# Mutations in a minibinder against myrosinase-binding protein 2-like isoform X1

A methionine on a target strand stood out at this site, offering a binder both backbone hydrogen bonding and a flexible nonpolar side chain. The target was myrosinase-binding protein 2-like isoform X1 from Ipomoea triloba, and the design was a 64-residue minibinder. Nothing was assayed, so all structures and binding effects are computed predictions.

Target sequence: METKIIDSKIFKIDLMPSHHSDAVWDECDLGEVVGILISYNTSNIASLCFFYAKNNVFQMPTQHGRLEGSSRMILLDYPTEILTSVHGYRNAKNVTSITFVTNKAKYGPFGKVYSNNWSTNDDSFDLQLESKVGLISGFHGTVYNGCIGSIGVYLTLTSTQSQFSSGQVELEYV

Starting binder sequence: MSLLLEVVLALLEVQRQLRKKYKIKKFEPDIEFDFSDEKGEAKVVIEFEKEDGEVKEKSVTVKV

Folding the sequences together gives this model.
Amino acid sequence: METKIIDSKIFKIDLMPSHHSDAVWDECDLGEVVGILISYNTSNIASLCFFYAKNNVFQMPTQHGRLEGSSRMILLDYPTEILTSVHGYRNAKNVTSITFVTNKAKYGPFGKVYSNNWSTNDDSFDLQLESKVGLISGFHGTVYNGCIGSIGVYLTLTSTQSQFSSGQVELEYV
Amino acid sequence: MSLLLEVVLALLEVQRQLRKKYKIKKFEPDIEFDFSDEKGEAKVVIEFEKEDGEVKEKSVTVKV
Repeated sequence: METKIIDSKIFKIDLMPSHHSDAVWDECDLGEVVGILISYNTSNIASLCFFYAKNNVFQMPTQHGRLEGSSRMILLDYPTEILTSVHGYRNAKNVTSITFVTNKAKYGPFGKVYSNNWSTNDDSFDLQLESKVGLISGFHGTVYNGCIGSIGVYLTLTSTQSQFSSGQVELEYV
Repeated sequence: MSLLLEVVLALLEVQRQLRKKYKIKKFEPDIEFDFSDEKGEAKVVIEFEKEDGEVKEKSVTVKV
């Protein structure tokens, strides 16, 4: 058996404290994000479903929260479009707004609309990835009252010597 | 979950084909799920930008 040592490490990052939850979900090291299904209403992010590819093999997704309200699907231009930021707002119970930013585009905000700074009761959260630090390789969080309670990420640190074969890359489906 | 997976797979293929023909600014479809029949149905609105900067919409129904 041959073990390839890759200079990478997985870090679990909490974007917010979690106070109330009916369920915990945890998607560690599932690969690169290829898509996100988001449902939301005017108050909260109701559900999140992350789509991953690991070694170009599509992973079975799991929906967290209830599918309700408006639904938007982010489909990244895999493999060249990579998540670089996750930011938004939360109240004491739930994630109220979320925005995903890539090296190519901004998707969102989804959920509650914030105009100007006059809503001071909701807390912000913000993850910005500096170039070459690592890749988001998973998400974790909670469900509260059927909606998204909290969210965090997993980062896989990348080696500067990591090689990805260029050319056509096609996802394998289950 | 079956409808969800079918929608994802269909949209991945549609995205691949559209990106061969057009410069797409964002691929962020709106989806309306309807689980009222046995397998379900999703209505999808796809927005994309052509090379001349014109933004177009296409509606697709995915049924399982």

Initially, the binder's first strand ran along target Ser71 to Leu75. Its helix covered target Leu37, Phe51, Phe58, Met60 and Met73 and reached target Asp77.

## Met1Asn + Val8Leu

Binder Met1, at the chain's start, had no lasting contact, while helix residue Val8 lay against target Phe51 and Phe58. The pair strengthened predicted binding and became the running best.

Asn1 formed a backbone hydrogen bond with target Pro61, and Leu8 added target Val34 and Met73 to its partners. The longer leucine probably filled this nonpolar patch better, although neither mutation was tested alone.

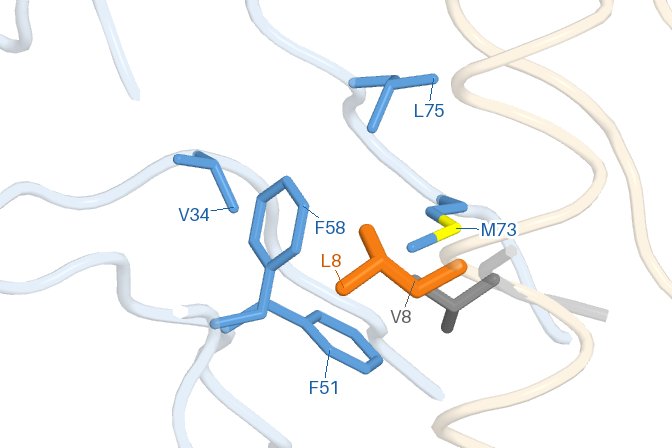
Val8Leu among target Val34, Phe51, Phe58 and Met73, with the old side chain gray, the new one orange and target residues blue. Each close-up shows one of several predicted models, with close polar atoms joined by dashes; the text goes by what most predictions agree on, which may be fewer bonds.

## Lys25Tyr + Glu28Phe

On the binder's first strand, Lys25 grazed target Lys104, Ala105 and Tyr107. Glu28 formed a salt bridge with target Arg72 and touched target Tyr107 and Phe110. For this pair, the predicted binding verdict was unfavorable, and it was dropped.

Tyr25 found no stable partner. Phe28 kept the same neighbors and made a backbone hydrogen bond to target Arg72, but the salt bridge disappeared, as did binder Phe27's backbone bond to target Leu75. These losses may explain the decline.

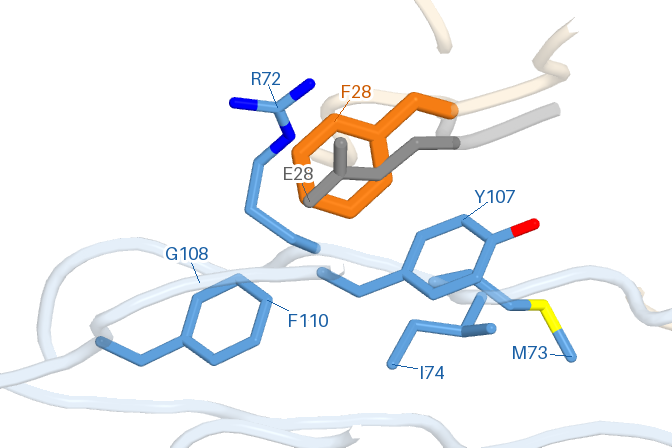
Glu28Phe beside target Arg72, Tyr107 and Phe110.

## Ile24Ala

Binder Ile24 sat in a loop without persistent target contact. One would expect the Ile24Ala mutant to bind about as tightly as the running best, which stayed in place. Ala24 was equally unengaged, suggesting that this side chain mattered little, although some contacts shifted elsewhere.

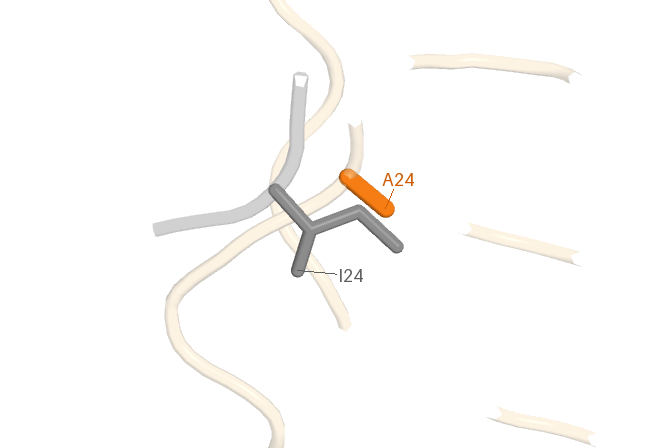
Ile24Ala, with the old binder overlaid on the new pose and no target residue near enough to draw.

## Leu8Pro + Phe27Met

Binder Leu8 nestled among target Val34, Phe51, Phe58 and Met73, while strand residue Phe27 touched target Leu75 and bonded to its backbone. This pair greatly worsened modelled binding and was discarded.

The mutant could not be placed reliably on the target. Proline lacks an amide hydrogen and may have disrupted the helix, though Phe27Met could also have contributed.

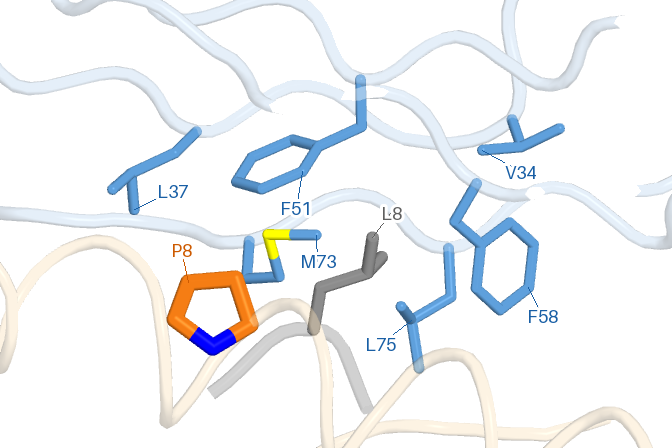
Leu8Pro amid target Val34, Phe51, Phe58 and Met73.

## Arg19Ala + Lys26Glu

Arg19 on the binder helix formed a salt bridge with target Asp77. Strand residue Lys26 touched target Ala105 and Tyr107 and hydrogen-bonded to the backbone of target Lys106. As far as predicted binding went, the pair was severely detrimental and was rejected.

No dependable binding arrangement emerged. Removing one positive charge and reversing another plausibly undid both polar attachments.

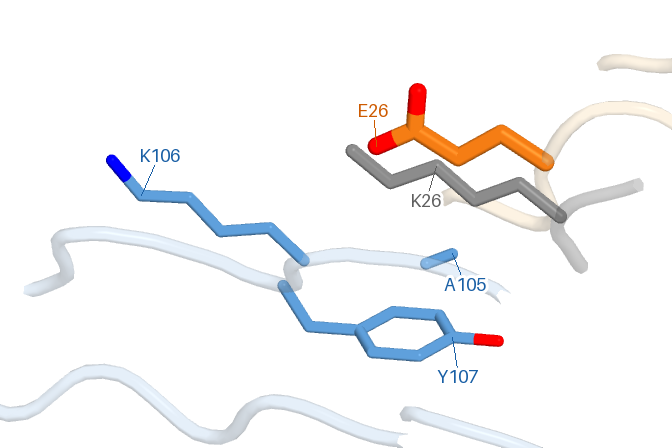
Lys26Glu, overlaid on the earlier design's pose, near target Ala105, Lys106 and Tyr107.

## Leu8Asn + Glu28Asp

Binder Leu8 occupied the patch around target Phe51, and Glu28 paired with target Arg72. The two mutations sharply weakened predicted binding and were not kept.

The new contacts could not be assigned with confidence. Burying asparagine's polar amide among nonpolar groups was probably costly, and the shorter aspartate may have reached the arginine less easily.

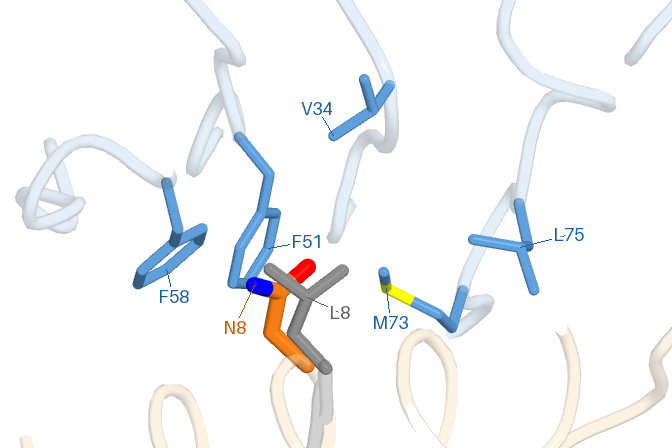
Leu8Asn facing target Val34, Phe51, Phe58 and Met73.

## Gln15Ile + Pro29Gln

Binder helix residue Gln15 touched target Leu75 and hydrogen-bonded to the backbone of target Leu76. Strand residue Pro29 met target Met73 through packing and a backbone bond. The computed verdict on binding was unfavorable, so the running best stood.

The binder shifted. Ile15 still touched target Leu75 without the hydrogen bond, while Gln29 left target Met73 for Ile74 and Leu75. Disturbed strand pairing and the lost polar contact were both plausible causes.

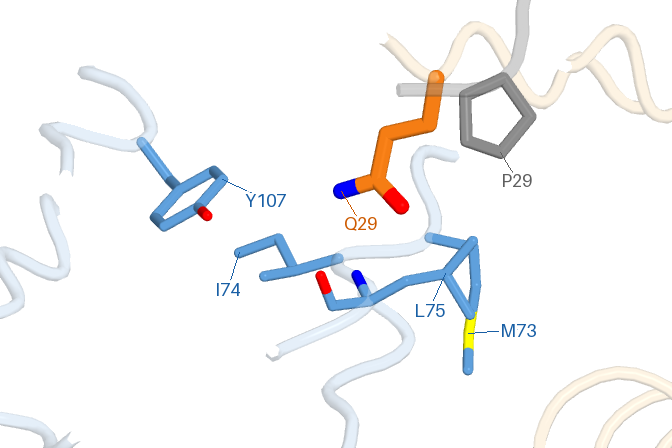
Pro29Gln near target Met73, Ile74 and Leu75, with the old binder overlaid on the new pose.

## Leu11Tyr + Arg19Ser

On the binder helix, Leu11 only brushed target Met73 and Leu75, while Arg19 paired with target Asp77. This mutant would be expected to bind far more weakly than the running best, and it was set aside.

Its position on the target was uncertain. Serine could not preserve the salt bridge, and tyrosine may have crowded the target strand.

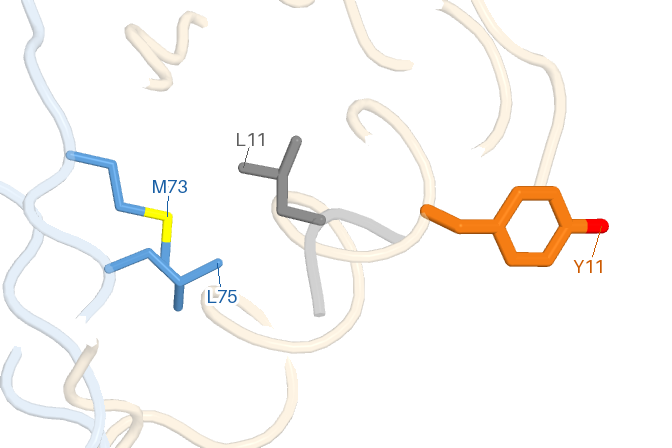
Leu11Tyr, overlaid on the earlier design's pose, beside target Met73 and Leu75.

## Leu12Arg

Binder helix residue Leu12 rested against target Phe58 and Leu75. Arginine here improved modelled binding and was carried forward.

Arg12 retained target Phe58. Elsewhere, binder Leu11 settled onto target Met73 and Leu75 and Asp30 regained a salt bridge with target Arg72, while binder Lys26 lost contacts. Arginine can pack with its stem while keeping its charge in water, but the benefit may have been indirect.

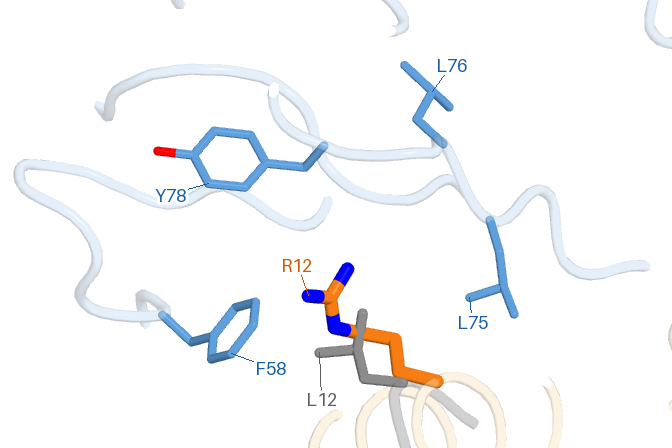
Leu12Arg with target Phe58, Leu75, Leu76 and Tyr78.

## Leu9Val + Leu11Tyr

In the binder helix, Leu9 touched target Phe58, and Leu11 now lay on target Met73 and Leu75. For predicted binding, the pair was strongly detrimental and was not adopted.

Both new residues kept those partners, but binder Ile31 lost its backbone bond to target Ser71, and Phe27 lost its packing against target Leu75. Tyrosine's bulk may have pried the strands apart. That would fit both Leu11Tyr mutants, although neither isolated it.

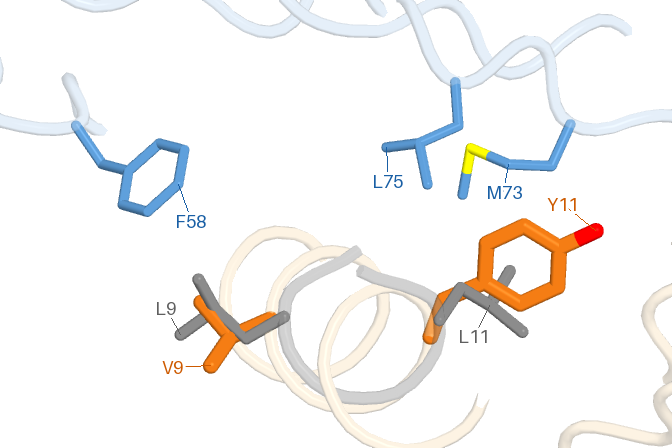
Leu9Val + Leu11Tyr against target Phe58, Met73 and Leu75.

## Arg19Gly + Phe33Tyr

Binder Arg19 still paired with target Asp77, and strand residue Phe33 covered target Leu37 and Leu67. The mutations greatly weakened computed binding and were discarded.

No trustworthy placement was found. Glycine removed the charge and may have loosened the helix, while tyrosine brought a hydroxyl to a nonpolar contact. Either could have been responsible.

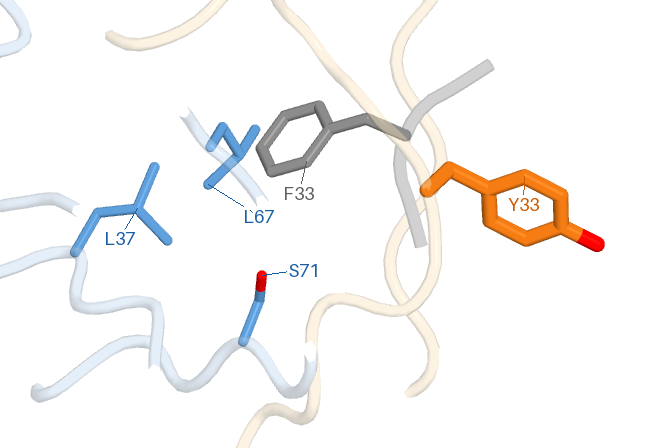
Phe33Tyr near target Leu37, Leu67 and Ser71.

## Asp30Ser

Binder strand residue Asp30 lay against target Arg72 in a salt bridge. For Asp30Ser, the predicted binding verdict was favorable, making it the running best.

Ser30 kept the packing and hydrogen-bonded to that arginine. Serine generally suits strands better than aspartate does, which may have outweighed the lost charge pairing.

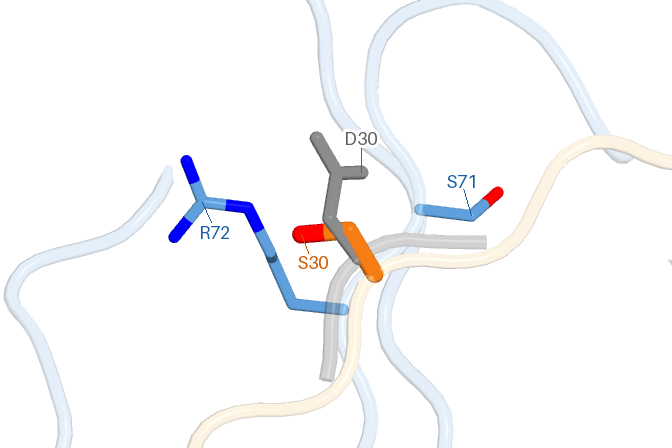
Asp30Ser alongside target Ser71 and Arg72.

## Leu5Tyr

Early in the binder helix, Leu5 touched target loop residues Met60 and Pro61. One would expect the Leu5Tyr mutant to bind more weakly than the running best, so leucine stayed. Tyr5 kept both partners and also reached target Phe58 and Gln59, leaving the decline unexplained by contacts.

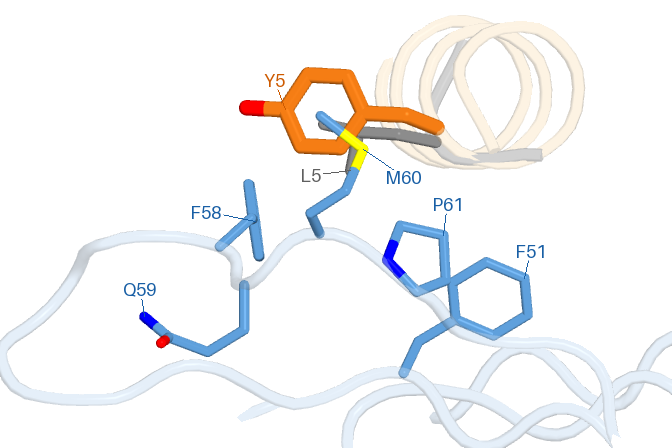
Leu5Tyr beside target Phe58, Gln59, Met60 and Pro61.

## Leu4Phe + Gln15Arg

On the binder helix, Leu4 contacted target Leu37, Cys49 and Phe51, while Gln15 leaned on target Leu75. This pair improved predicted binding and was carried forward.

Phe4 additionally reached target Gln63 and Leu67. Arg15 hydrogen-bonded to the backbones of target Leu75 and Leu76 and formed a salt bridge with target Asp77. Broader packing, a positive donor suited to carbonyls and a carboxylate, or both could account for the gain.

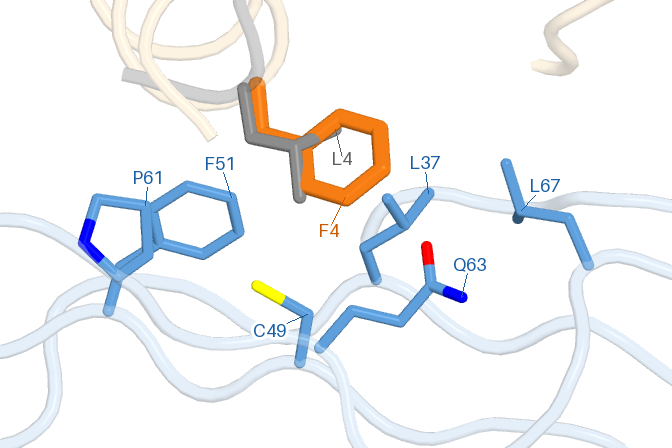
Leu4Phe among target Leu37, Cys49, Phe51, Gln63 and Leu67.

## Lys50Leu + Val55Ile

Lys50 and Val55, on the binder's second and third strands, had no sustained target contact. As far as modelled binding went, the pair was about neutral and was not retained. Neither replacement engaged the target, presumably because both lay outside the interface.

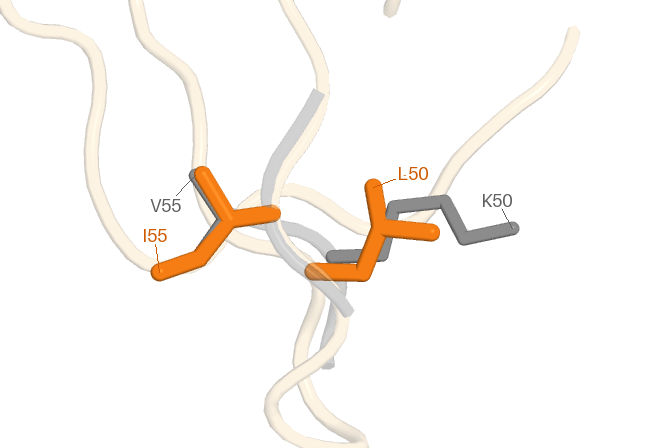
Lys50Leu + Val55Ile, with no target residue close enough to show.

## Asn1Gln + Phe4Leu

Binder Asn1 by now only skimmed target Met60 and Pro61, while Phe4 covered the patch around target Leu37 and Phe51. The pair left predicted binding essentially unchanged, and the running best was kept.

Gln1 had no consistent partner, and Leu4 touched only target Phe51. Tolerance of this reversal suggested that Arg15 supplied much of the earlier gain, although the change at position 1 prevented a clean comparison.

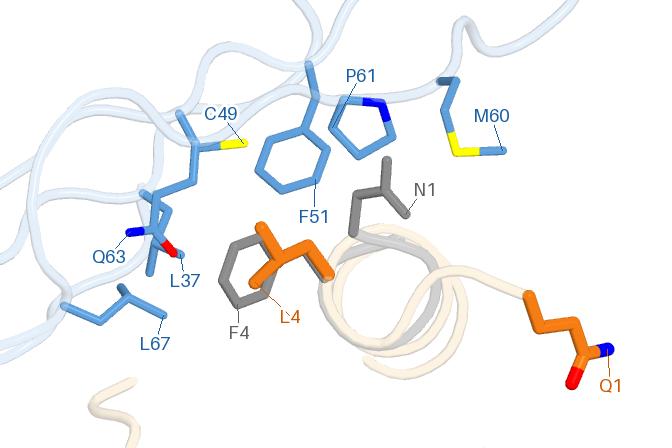
Asn1Gln + Phe4Leu with target Leu37, Phe51, Met60 and Pro61.

## The final design and what the target favored

The best design carried Met1Asn + Leu4Phe + Val8Leu + Leu12Arg + Gln15Arg + Asp30Ser. It was predicted to bind far better than the starting design, with a confidently modelled interface.

Final binder sequence: NSLFLEVLLALREVRRQLRKKYKIKKFEPSIEFDFSDEKGEAKVVIEFEKEDGEVKEKSVTVKV

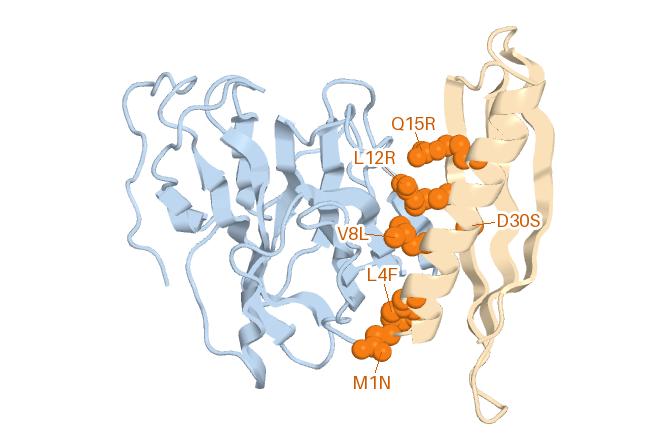
The final complex, with the target pale blue, the binder pale orange and side chains changed from the start as orange spheres.

The predictions favored a nonpolar helix face over target Phe51, Phe58, Met60, Met73 and Leu75, with leucine at binder positions 5, 8, 9 and 11 and phenylalanine or leucine at 4. They also favored arginine at 12, beside target Phe58, and at 15 and 19, beside target Asp77. Along the binder strand, the preferred design kept backbone bonds from Pro29 and Ile31 to target Met73 and Ser71, and a small polar serine at 30 facing target Arg72. Binder Phe27 covered target Leu75, while Phe33 and loop residue Phe35 covered target Leu67.

The predictions disfavored tyrosine at binder position 5. The largest predicted losses came in mutants with proline or asparagine at 8, tyrosine at 11, or no arginine at 19. Each of those came with a second mutation, so the case for avoiding them individually remained an inference.